Side-chain swaps in a minibinder against a Nematocida protein

The target is a ribosomal protein eL8/eL30/eS12/Gadd45 domain-containing protein from Nematocida.

Target sequence: MLAPISRTILSAEAMGALPDIMKRAECKRGIKAVQKSLLNKGDGIVVMAADVAPFDLVSHIPALCSDSNVPLLYINSRFDVKTDKDKPTTCLFIPLSILSKEEALLLQ

Starting minibinder: SPEERERDEVEREVRREVEERLGPIENPRLFRKMVKAAWTFRDKGSEEEMFNLVRNLFRPRMGPGMDEILAEMLRVFFRIVRRRERERQ

Here is the predicted structure of the unmutated complex.
Amino acid sequence: MLAPISRTILSAEAMGALPDIMKRAECKRGIKAVQKSLLNKGDGIVVMAADVAPFDLVSHIPALCSDSNVPLLYINSRFDVKTDKDKPTTCLFIPLSILSKEEALLLQ
Amino acid sequence: SPEERERDEVEREVRREVEERLGPIENPRLFRKMVKAAWTFRDKGSEEEMFNLVRNLFRPRMGPGMDEILAEMLRVFFRIVRRRERERQ
């Protein structure tokens, strides 16, 4: 069941941590890679941008997260998290195994 | 890998003991994910800190029944992990 976005949106502190986490090789970025990680039953957290248009591109991700018991968190815009490249972040699969305890607590 | 094998052995043992005390687990896929999360972050912190971490990770699925299952799971989990560590020394 998809909950209202206001309670699942990452804090500014969590948003600040994402660029360093995203640089780790185990993170999977993009709709197809995230879908594959969920279908392979990976243990992780999914972060998805709330502003992806058209929504049909990502409409299946929330149900996959629910079916796989994978936490789903949102950022307001795919442009809110920047890496060294100027590329938007549509969705991201973050394996639990690469997170510190502090990072995992922050990404809730 | 040897770590993955031990994780799976611990998971099976934890599930067996929890089911002995609380009856059959209705959502074994969620249970397994909770044990794997506990395994991932097992190396420090109190049982209470782990309860909060795992509960928050799976918040949409949590409630009084699942909270009881999680609490029992963690109690059993840490006893088993500590026993296995002592036997390895």

Every structure and every verdict on binding here is computed rather than measured.

The first trial combines K33Q and F41H in the binder's second helix. K33 forms a salt bridge with target D43, hydrogen-bonds to the backbone of target G42 and rests against target N69, while F41 lies against target L99, S100, K101 and A104. Is this variant predicted to bind less well than the starting design? Yes, far less well. It has no reliable modelled placement on the target. Losing a positive charge or making a hydrophobic ring more polar could each be responsible.

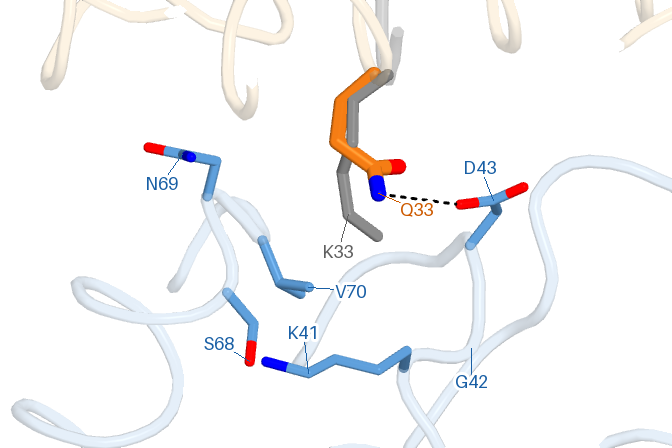
K33Q near target K41, G42, D43 and N69, with the old side chain gray, the new one orange and target residues blue. The close-ups each come from a single predicted structure, whose polar contacts are dashed; a bond that most other predictions lack is treated as absent in the text.

Binder R29, in the same helix, sits close to the like charge of target K41. Following R29Q, how does predicted binding compare with the running best? It is comparable, and the swap is not kept. Q29 only grazes target N69, and binder R61 loses a hydrogen bond to target S66. Removing the possible repulsion seems to achieve little alone.

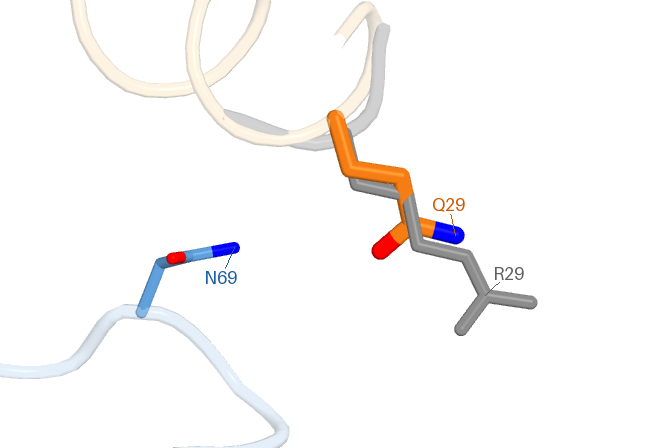
R29Q beside target N69.

The next trial changes only binder K33, the partner of target G42, D43 and N69. Would K33N be expected to raise or lower binding? Lower it, by a wide margin. No dependable pose emerges. Asparagine, like the glutamine tried earlier, is neutral and shorter than lysine, which suggests that this position needs a positive charge within reach of target D43.

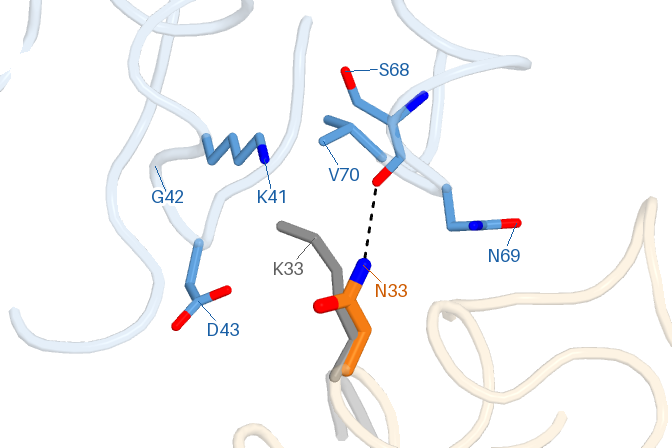
K33N with target K41, G42, D43 and N69.

L30N and L57E come together. Binder L30 leans on target N69, and L57, in the third helix, sits against target I45 and P71. Is the pair an upgrade for predicted binding? No, it is a large downgrade. The new contacts are uncertain. A carboxylate would probably be costly to bury against those nonpolar target residues, though L30N may share the blame.

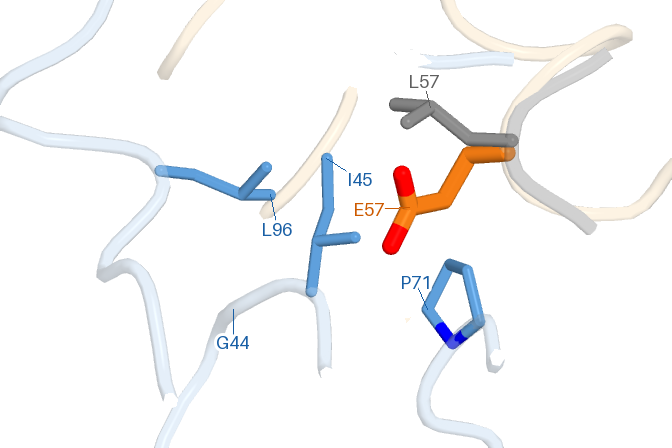
L57E laid onto the earlier design's pose, with target G44, I45, P71 and L96.

Binder A37, in the second helix, makes only glancing contact with target L96. Is the A37M variant predicted to bind less well than the running best? Yes, less well. It cannot be placed with confidence. A longer hydrophobic side chain can fill a gap, but here there may be too little room for methionine.

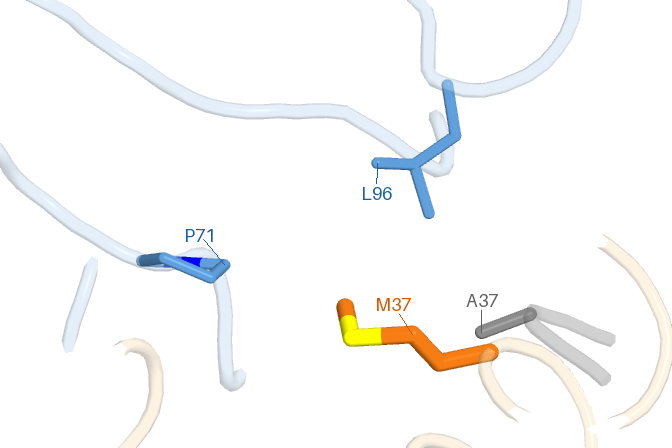
A37M near target P71 and L96.

In the third helix, binder R61 rests on target S66 and hydrogen-bonds to it and to target N69. Following R61Y, how does the binder compare with the running best? It is predicted to bind comparably, so arginine stays. The tyrosine hydrogen-bonds to the backbone of target C65 and V70 and lies against S66, N69 and V70, while binder K33 picks up target S68. One set of contacts appears to substitute for another.

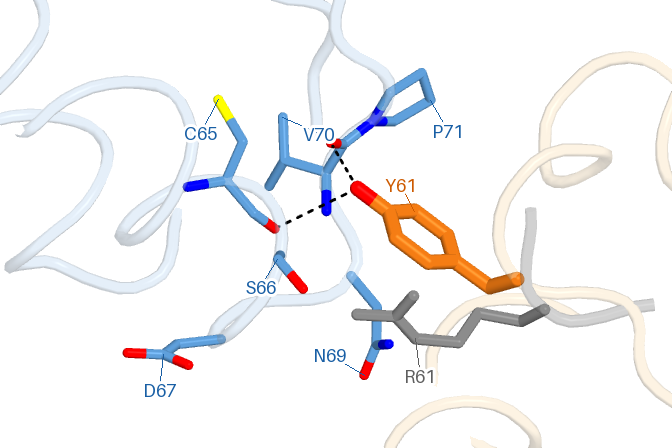
R61Y with target C65, S66, N69 and V70.

F41V shrinks the binder ring that covers target L99, S100, K101 and A104, and N56S shortens a third-helix residue touching target Q108. Would these swaps be expected to raise or lower binding? Lower it sharply. The model offers no trustworthy pose. Valine is hydrophobic but probably too short to cover the same patch, although its effect cannot be separated from that of N56S.

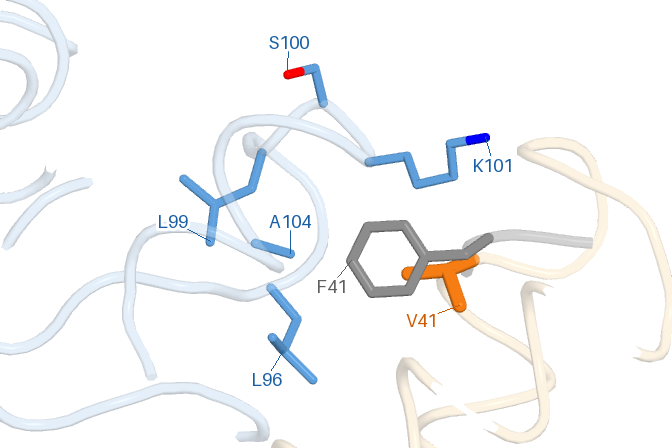
F41V with target L96, L99, S100, K101 and A104.

R29Q returns, now with K36R. Binder R29 lies near target K41, and K36, in the second helix, rests against target D43 and forms a salt bridge with it. Is this an upgrade over the running best? Yes, a predicted upgrade, and both swaps are carried forward. R36 keeps the same contacts, and Q29 brushes target N69. Elsewhere, binder F58 settles against target P71, while K33 eases off N69. Since R29Q alone made little difference, the gain likely comes from K36R or the pairing. Arginine's broad charged group may suit the aspartate better.

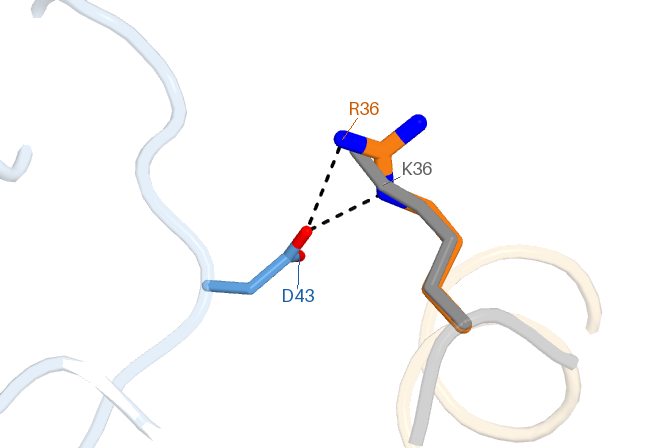
K36R beside target D43.

L57A trims the binder leucine that meets target I45 and P71, and R59Q replaces a third-helix arginine that hardly reaches target Q108. Is this variant predicted to bind less well than the new running best? Yes, far less well. Its position on the target is unresolved. Lost hydrophobic contact at binder position 57 is a plausible cause, but the trial does not isolate it.

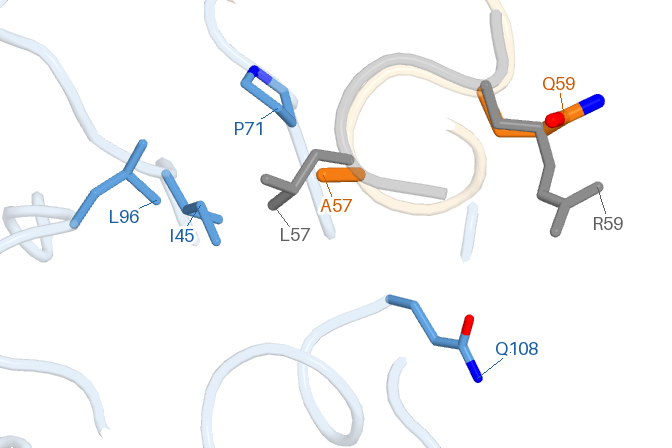
L57A and R59Q with target I45, P71, L96 and Q108.

Binder L57, still against target I45 and P71, is next changed alone. Following L57K, how does predicted binding compare with the running best? It is far worse, with no convincing pose. Lysine has a long hydrocarbon stem, but its charged tip probably fits this nonpolar surface poorly. Together with the glutamate and alanine variants, this suggests a need for both bulk and hydrophobicity.

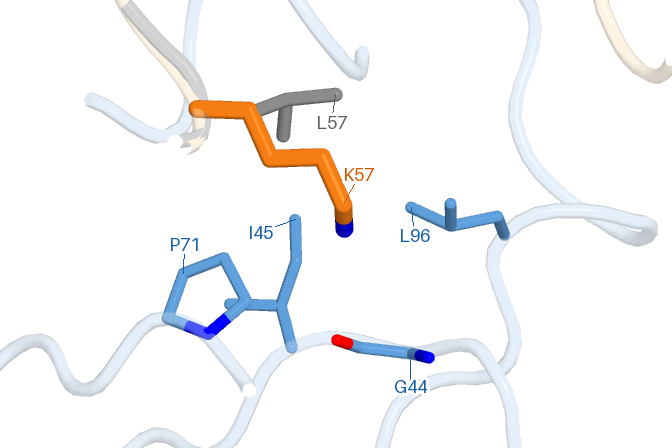
L57K laid onto the earlier design's pose, with target G44, I45, P71 and L96.

In the running best, F41 touches target L96, L99, S100, K101 and A104, while R59 skims target Q108. Would F41S with R59P be expected to raise or lower binding? Lower it greatly. No new contacts can be read reliably. Serine gives up the ring's nonpolar surface, and proline, lacking a backbone amide hydrogen, may disrupt the third helix. Either could account for the drop.

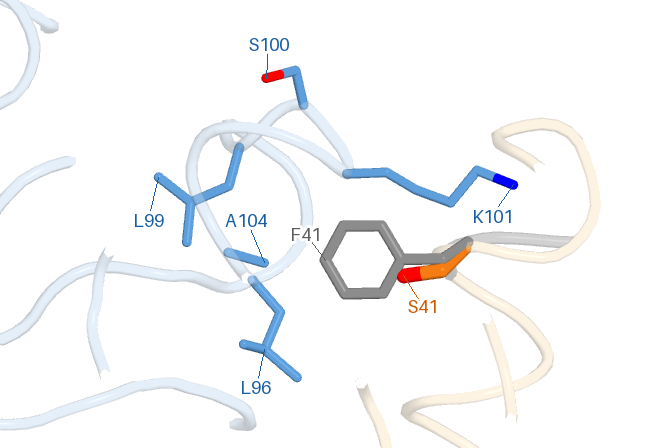
F41S laid onto the earlier design's pose, with target L96, L99, S100, K101 and A104.

Binder K44, at the end of the second helix, has no consistent target contact in the running best. Is the charge reversal K44D an upgrade for predicted binding? Yes, and it is kept. D44 lies against target K101 and makes a backbone hydrogen bond to it. No salt bridge is seen for D44, but a negative charge is likely a better neighbour for that lysine than another positive one.

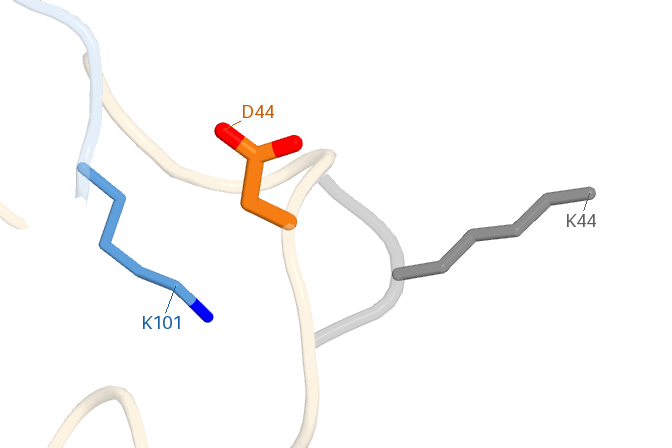
K44D beside target K101.

F41L and F58N each remove an aromatic ring from the binder. F41 now contacts target L96, L99, K101 and A104, and F58, in the third helix, rests on target P71. Is the variant predicted to bind less well than the running best? Yes, much less well. The model does not settle on a pose. Leucine may be a poor substitute for a flat ring, asparagine may be too polar to sit against proline, or both.

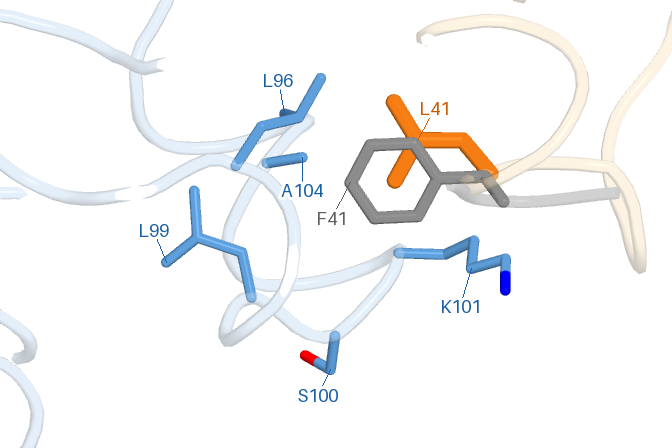
F41L with target L96, L99, S100, K101 and A104.

Binder G45, in the loop between the second and third helices, scarcely meets target K101. Following G45F, how does the binder compare with the running best? It is predicted to bind far better, and the swap is carried forward. The ring lies against target K101 and L105, probably covering nonpolar surface that glycine cannot reach. Binder F41 and L53 give up their contacts with K101 and L105, respectively. New hydrogen bonds, from binder K33 to the backbone of target K41 and from binder R59 to target T8, may also help.

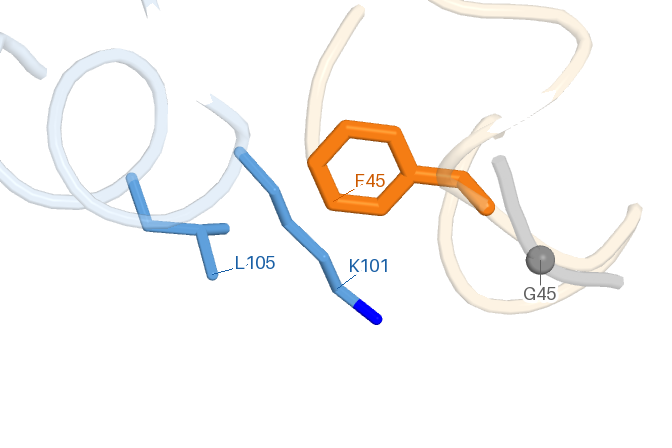
G45F with target K101 and L105.

Binder Q29 has only faint contact with target D67 and N69. Would Q29M be expected to raise or lower binding? Neither: it would likely leave binding about the same, so glutamine stays. Methionine just grazes target N69. As with R29Q alone, the position seems too peripheral to matter much.

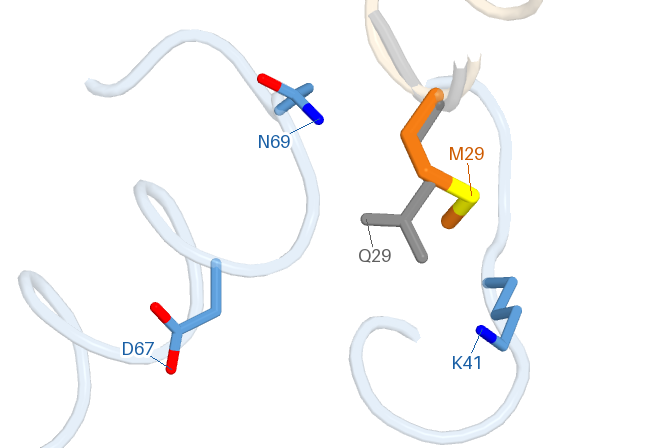
Q29M near target K41, D67 and N69.

L30S is paired with F58N, replacing the binder leucine against target N69 and the ring against target P71. Is this an upgrade over the running best? No, it is a large predicted downgrade. S30 hardly reaches N69 and N58 has no lasting target contact, although binder R61 now leans on N69. Lost packing is the likely cause. Both variants containing F58N fare badly, but neither tests it alone.

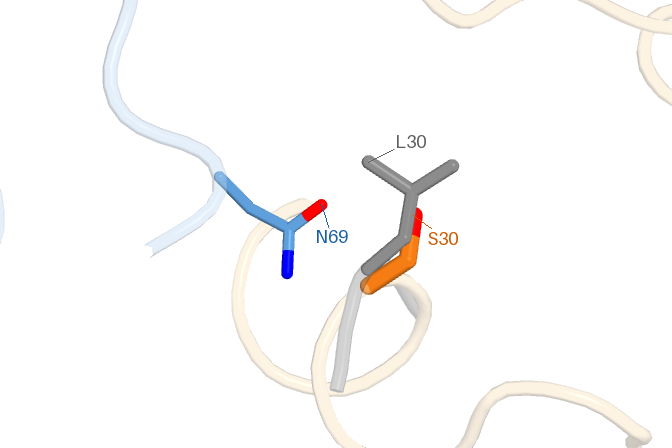
L30S beside target N69.

The best design overall carries R29Q, K36R, K44D and G45F. It is predicted to bind far better than the start, and its interface is modelled with confidence.

Final sequence: SPEERERDEVEREVRREVEERLGPIENPQLFRKMVRAAWTFRDDFSEEEMFNLVRNLFRPRMGPGMDEILAEMLRVFFRIVRRRERERQ

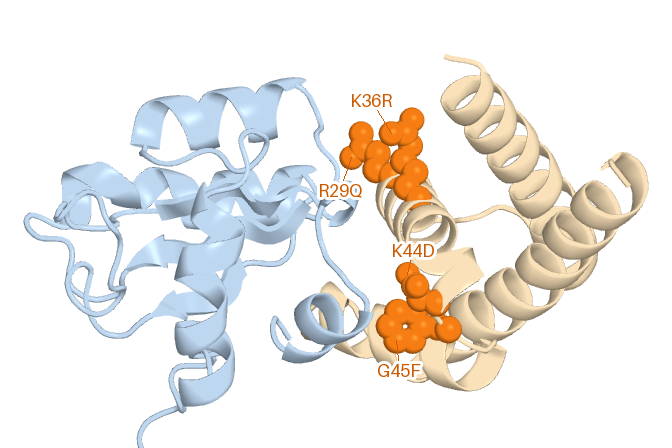
The whole final complex, with the target pale blue, the binder pale orange and the side chains that differ from the start as orange spheres.

The predictions favor a binder that brings large hydrophobic side chains to this target's nonpolar patches. Binder F41 covers target L96, L99 and A104, binder F45 lies on target K101 and L105, and binder L57 meets target I45 and P71, with F58 also on that proline. Single swaps support positions 45 and 57, while the case for F41, F58 and L30 rests on paired swaps.

Around those patches, the predictions favor complementary charge: long, positive side chains at binder positions 33 and 36 facing target D43, and aspartate at binder position 44 beside target K101. Binder position 29 is tolerant, and position 61 accepts arginine or tyrosine, both of which hydrogen-bond to the target's backbone. The changes to avoid, on these predictions, are a shorter neutral residue at binder position 33, a charge at 57, the bulk of methionine at 37 and, less certainly, smaller or more polar side chains at 30, 41, 57 and 58.